# Mutating a nanobody at its interface with an Ahrensia protease

The starting design is a 114-residue nanobody that sits against a largely helical surface of a Zn-dependent protease from Ahrensia.

Target sequence, possibly a single domain: MAIEDTTKDWADRFAPDITTLEGIAHLAYAALPQEFRTLTANVPIHISEFPSEDITDDLGLESPFDILGLFEGEGASGKWTPGKKSSGNKLTLFRRAILDYWCENDETLHDIITHIIINELGMHYGLSEIQIADIENALD

Starting nanobody: DVQLQESGGGLVQAGGSLRLSCAASGSLSSFNSVGWWRQAPGKEREFVARIFRNRNRNLADSVKGRFTISIDSAENTLALQMNRLKPEDTAVYYCFAADEGEYWGQGTQVTVSS

Predicted structure:
């Protein structure tokens, strides 16, 4: 590909929007091992620009750019918490943090989003550190 | 192999703070995840906090808002800042790192008196 062709393609482009990241997340999830997808079925994946201030406060984050994704809900074997009323499971990816990480690192958006999905869902669905690492290594 | 060494444990009154550190012989940034688990007498180890290589953090519900986990890349150390400590936080705290295998420190005792 000629340098001029690549430059012209990017000069007229906007950064990937929420809809683009949603599409990437859908494709990334569909490509995961069947056992993992069966375990984590029916978890909606949403994209937001930034986490809420409540989230950054709860996690002790100095910046909304310090988190790329967050699972909320009880997962498969979540610890019972007194007073908790909601049990809906969801994964939210944070567009601005993902793009920031993408700019800093030699990784594709597909790989970045894939790793967030595996780590967040795996953790909350009872996978061990080794099981999570095995899934990540199997995709390489 | 990777060696992990915890420090910073001790006795503290309820409401107090402690900062745990974990020094590693290998680069902490090379692991898929690094973090802390704890074990109270007569109980199984329980998850406390972790940082994934992509910088995402997970904290147990029981410590959210009170504990902060961080990595100092220049010093190659993992830290756990523990604020507003409760007697229920009394446990041996273990540093861990995971990739193809799991590596664990020897543990450091944290005792919170009421």

Residues are numbered sequentially along each chain, without an antibody numbering scheme. All structures are predictions, and each outcome comes from comparing computed interfaces, with nothing measured.

CDR2 supplies most contacts. Its R50 forms a salt bridge with target E129, N56 and N58 hydrogen-bond to target E120, and R55 pairs with target D100 and E104. Target E129 also meets S33 of CDR1 and F96 of CDR3, while framework F47 rests on target M123.

## N58H

Binder N58 hydrogen-bonds to target E120 and lies against target M123. When histidine replaces it, predicted affinity falls sharply. The mutant cannot be placed reliably on the target, perhaps because the ring fits poorly where the smaller amide sat.

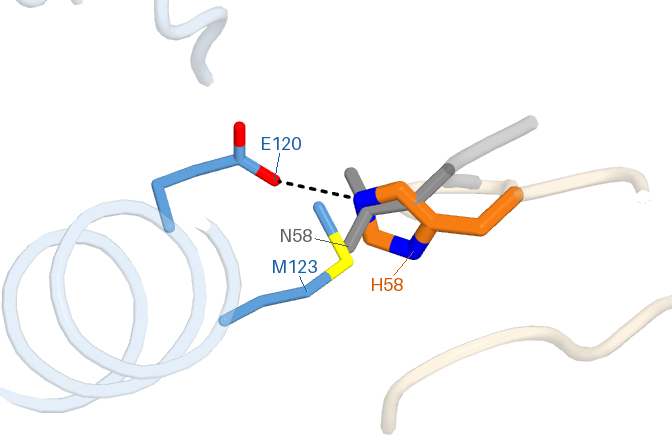
N58H beside target E120 and M123, with the old side chain gray, the new one orange and target residues blue. The close-ups each come from a single predicted structure, whose polar contacts are dashed; some don't hold up in repeat predictions, and the text doesn't count them.

## R53E and L59E

Two CDR2 residues become glutamate: R53, which grazes target Y101, and L59, which grazes the target's own L59. This mutant is predicted to bind far worse and has no dependable pose. Added negative charge may be repelled by this acidic surface, though neither mutation is tested alone.

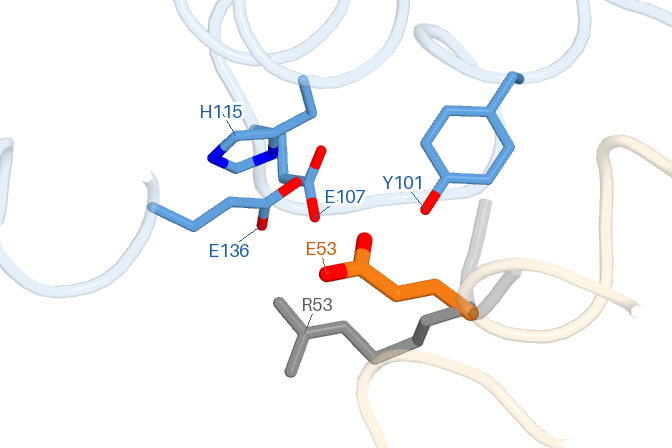
R53E overlaid on the parent's pose, near target Y101, E107, H115 and E136.

## R50F

Phenylalanine replaces binder R50, which lies across target M123 and forms the salt bridge to target E129. The modelled interface deteriorates severely, leaving the orientation uncertain. An aromatic ring could cover methionine but cannot pair with a carboxylate, so the lost charge is a likely cause.

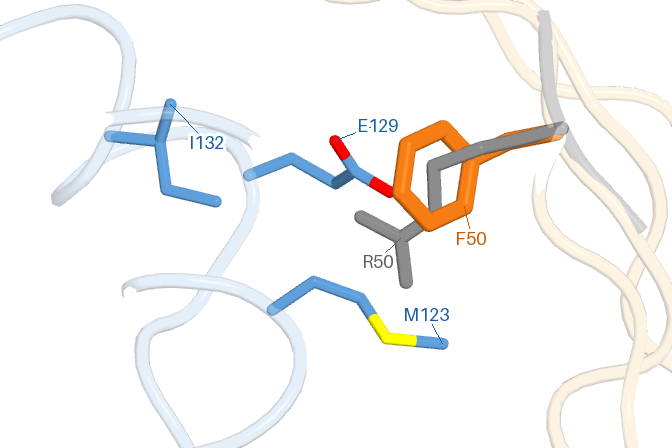
R50F overlaid on the parent's pose, with target M123, E129 and I132.

## A98V

In CDR3, A98 only brushes target E129. With valine here, predicted affinity rises, and A98V enters the parent sequence. The branched side chain packs against target E129 and I130, plausibly filling space that alanine leaves empty. Elsewhere, binder N32 gains a hydrogen bond to target E136.

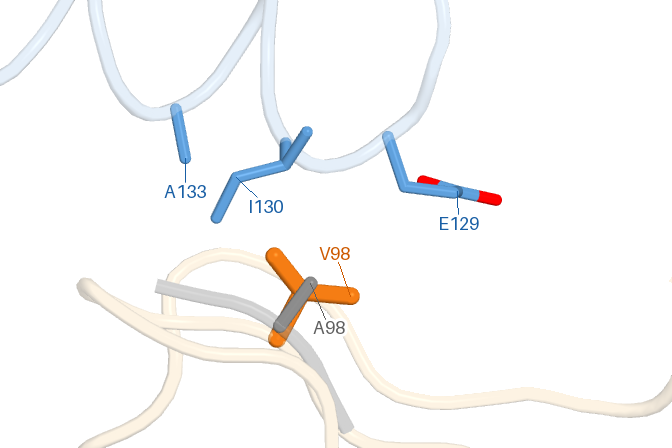
A98V with target E129, I130 and A133.

## N58H

Histidine again replaces binder N58, whose contact in the new parent is the hydrogen bond to target E120. The mutation is expected to reduce affinity and is discarded. H58 keeps the bond and packs against target E120 and M123, but binder R55 loses its salt bridge to target D100. Accommodating the ring may shift the rest of CDR2.

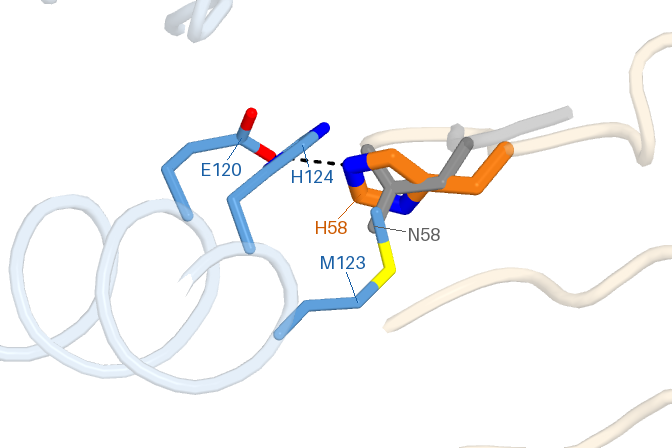
N58H with target E120, M123 and H124.

## R57T and D99N

This mutant shortens CDR2 residue R57, which rests on target L61, and neutralizes CDR3 residue D99, which skims target I130, A133 and N137. Predicted affinity falls steeply, and no trustworthy pose emerges. Threonine may be too short to reach target L61, but its effect cannot be separated from that of D99N.

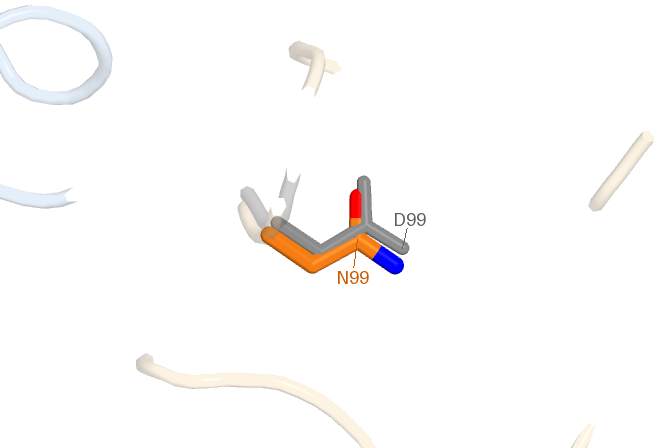
D99N overlaid on the parent's pose, with no target residue near enough to draw.

## F96K

Binder F96, at the base of CDR3, lies against target E129. The lysine mutant is predicted to bind much worse, with no reliable placement. Although lysine could in principle pair with glutamate, the result suggests that the ring's packing, against the target or within the nanobody, matters more.

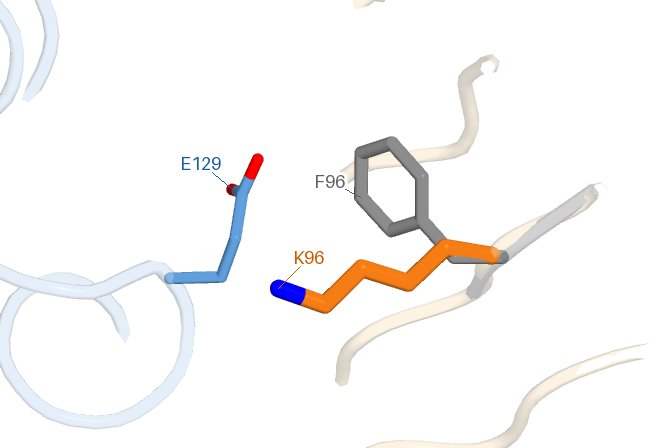
F96K overlaid on the parent's pose beside target E129.

## N54W and E102W

Tryptophan replaces both N54 in CDR2, which contacts target L68 and Y101, and E102 in CDR3, which now only grazes target E129 and I130. The modelled interface deteriorates greatly, and its geometry becomes uncertain. Either large ring, or both, may be too bulky for its site.

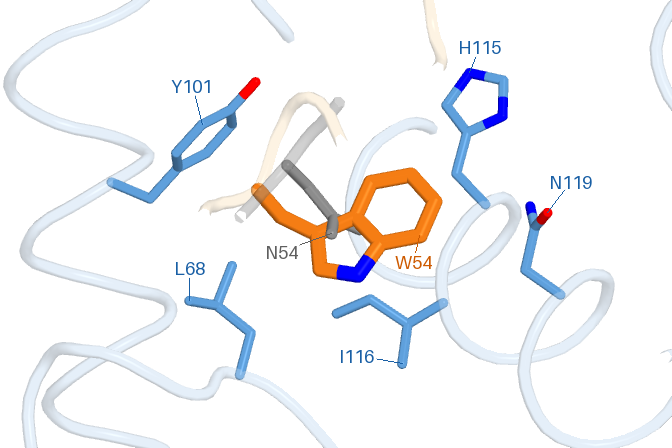
N54W among target L68, Y101, H115, I116 and N119.

## N58Y

Tyrosine takes the place of binder N58, the hydrogen-bond partner of target E120. This is expected to reduce affinity drastically, and the complex has no convincing arrangement. As with histidine, a ring probably suits this position less well than a compact amide.

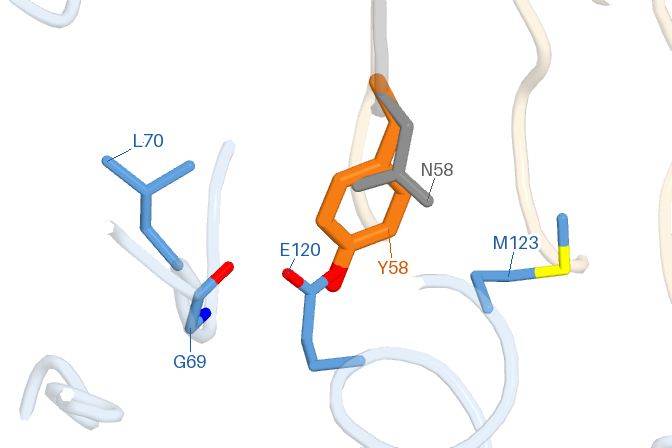
N58Y overlaid on the parent's pose, with target G69, L70, E120 and M123.

## V98Q

Binder V98, nestled against target E129 and I130, becomes glutamine. Predicted affinity falls a long way, so valine stays. Without a reliable pose the new contacts are unknown, but a longer, polar side chain seems a poor partner for the target's isoleucine.

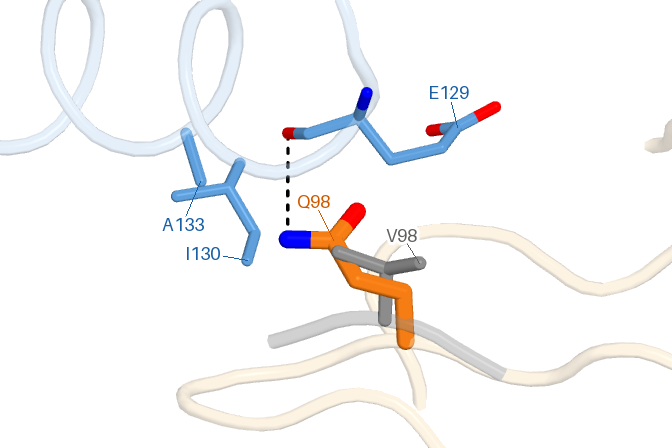
V98Q with target E129, I130 and A133.

## N54I

Binder N54, which lies against target L68 and Y101, changes to isoleucine. The modelled interface improves, and N54I joins A98V in the parent sequence. I54 packs against target Y101 and I116, a hydrophobic patch that probably favors a hydrocarbon over an amide. Neighboring binder R53 also gains a salt bridge to target E107.

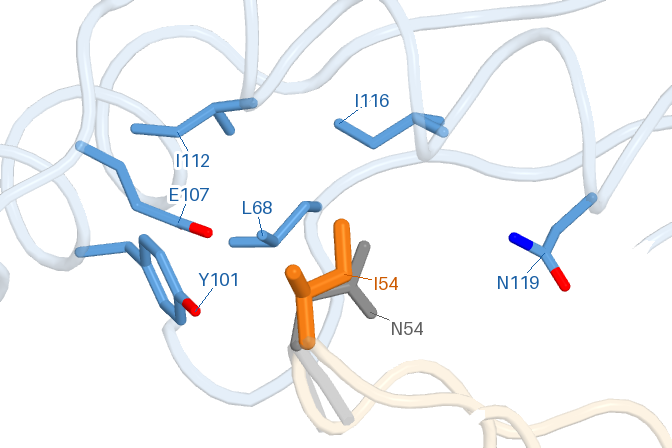
N54I among target L68, Y101, E107, I112, I116 and N119.

## S33I and N58H

Two hydrogen-bonding residues change together: S33 in CDR1, which bonds to target E129, and N58 in CDR2, which bonds to target E120. The mutant is predicted to bind far worse.

I33 touches target E129 but has no hydroxyl to bond with it, while H58 retains its bond and adds contact with target M123. Binder R50 and R57 lose their packing against target E129 and L61, respectively. The missing serine bond may compound the cost of histidine.

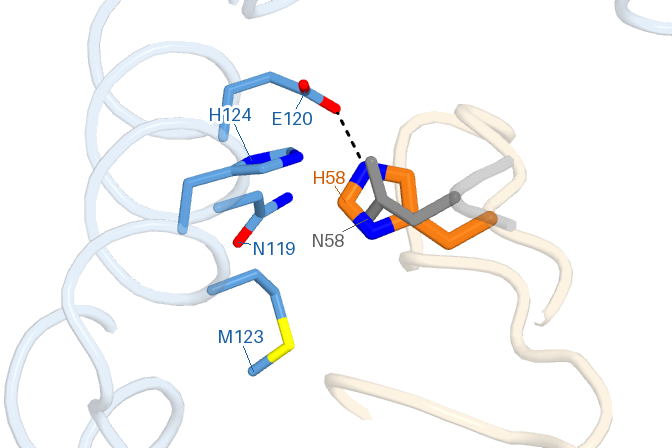
N58H in the double mutant, with target N119, E120, M123 and H124.

## N58H

Here binder N58, bonded to target E120, becomes histidine while S33 is left intact. Predicted affinity falls, though less than for the pair, which suggests that S33I adds its own penalty.

H58 again bonds to target E120 and meets target M123. However, binder L59 loses its packing with target L59, and framework G65 loses its backbone hydrogen bond to target D58. A local gain seems to cost contacts farther away.

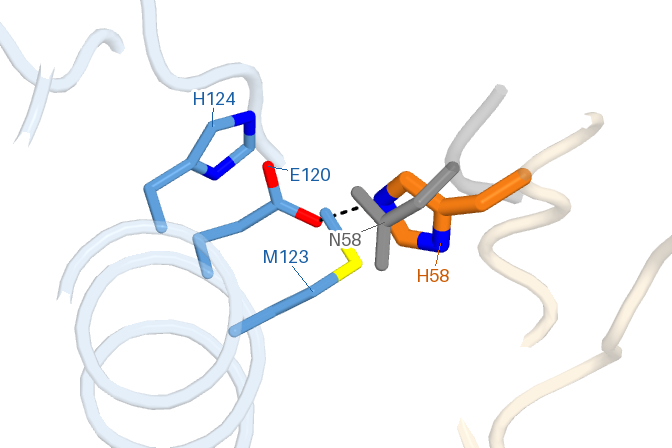
N58H alone, with target E120, M123 and H124.

## N58I and G101D

Isoleucine replaces binder N58 at target E120, and aspartate replaces CDR3 residue G101, which skims target I130. Together they are expected to reduce affinity greatly. I58 packs against target E120 and M123 without the hydrogen bond, and D101 remains peripheral. Covering a carboxylate while removing its partner is a plausible cause, although G101D may contribute.

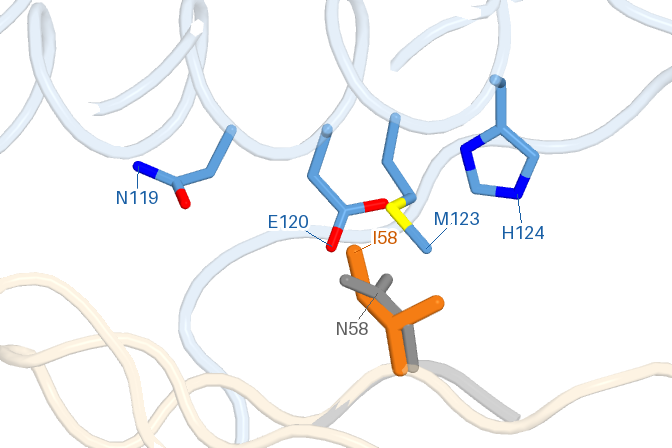
N58I with target N119, E120, M123 and H124.

## R55Q and G101E

Binder R55, which in this parent rests on target Y101 without its original salt bridges, becomes glutamine. Binder G101, at the edge of target I130, becomes glutamate. The mutant is predicted to bind better, and both mutations are carried forward.

Q55 only brushes target D66, and E101 scarcely reaches target I130, so their own contacts do not explain the gain. Elsewhere, binder V98 gains contact with target A133, and binder R50 shifts its packing from target E129 to N119. The interface may settle differently, but neither mutation can be credited alone.

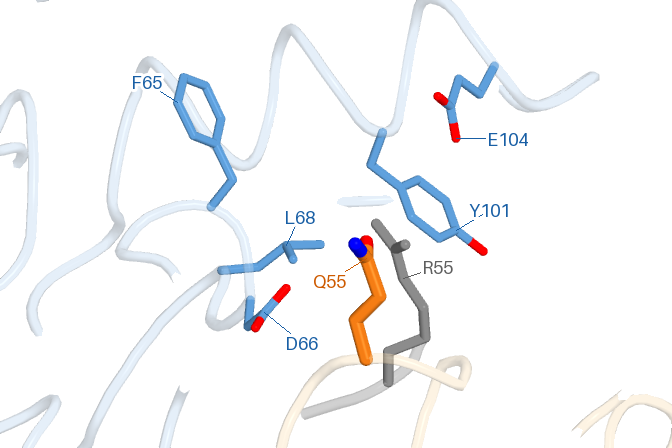
R55Q among target F65, D66, L68, Y101 and E104.

## N58H

In the updated parent sequence, binder N58 still hydrogen-bonds to target E120. With histidine in its place, the modelled interface deteriorates sharply, and asparagine is retained.

H58 keeps the bond and packs against target E120 and M123, while binder I54 and K64 gain contacts with target H115 and L59, respectively. Yet binder F47 loses its packing with target M123, and binder R50 loses its hydrogen bonds to target N119. Once more, the ring appears to disturb surrounding interactions.

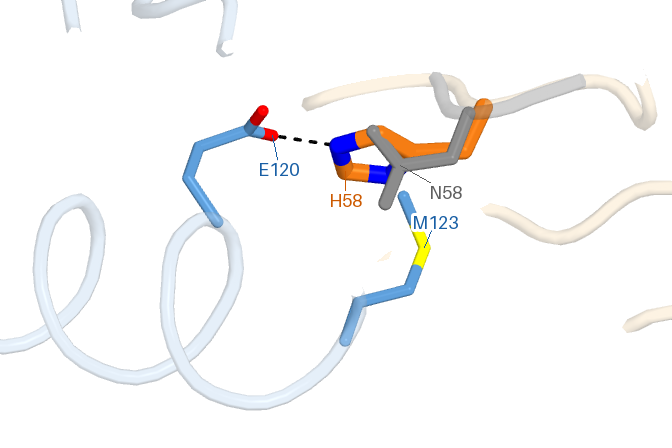
N58H beside target E120 and M123.

## What the target wants from a binder

The best design carries A98V, N54I, R55Q and G101E. It is predicted to bind far better than the starting nanobody, and its interface is modelled with confidence.

Final sequence: DVQLQESGGGLVQAGGSLRLSCAASGSLSSFNSVGWWRQAPGKEREFVARIFRIQNRNLADSVKGRFTISIDSAENTLALQMNRLKPEDTAVYYCFAVDEEEYWGQGTQVTVSS

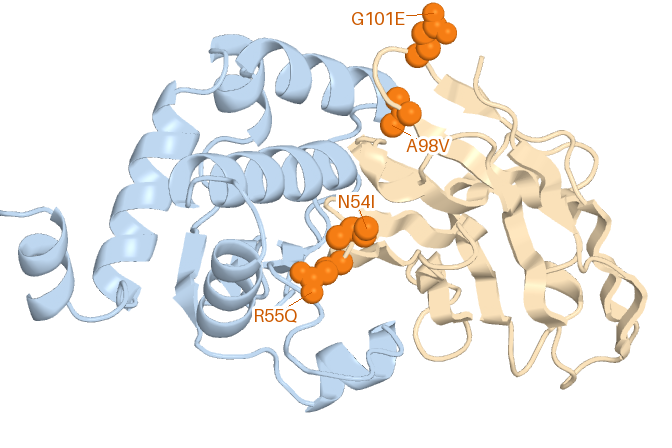
The whole final complex, with the target pale blue, the binder pale orange and the mutated side chains as orange spheres.

The predictions favor well-placed polar partners for the target's glutamates. Target E129 takes a positive charge from binder R50, a small hydroxyl from S33 and aromatic packing from F96. Target E120 takes compact amides from binder N56 and N58, and target E107 pairs with binder R53. Binder N32, F47, F52, N56 and G65 all make contacts, but no mutant tests their preferences.

Around these polar anchors, moderate hydrophobic side chains are expected to enhance affinity: valine at binder position 98, against target I130 and A133, and isoleucine at 54, against target Y101. Glutamine at binder position 55 and glutamate at 101 are supported only as a pair.

The predictions disfavor phenylalanine at binder position 50, lysine at 96, glutamine at 98 and probably isoleucine at 33. The paired glutamates at 53 and 59, the paired tryptophans at 54 and 102, and R57T with D99N also fare badly. Most consistently, binder position 58 favors asparagine: every mutant that replaces it has lower predicted affinity, even when the new side chain keeps the hydrogen bond and touches more of the target.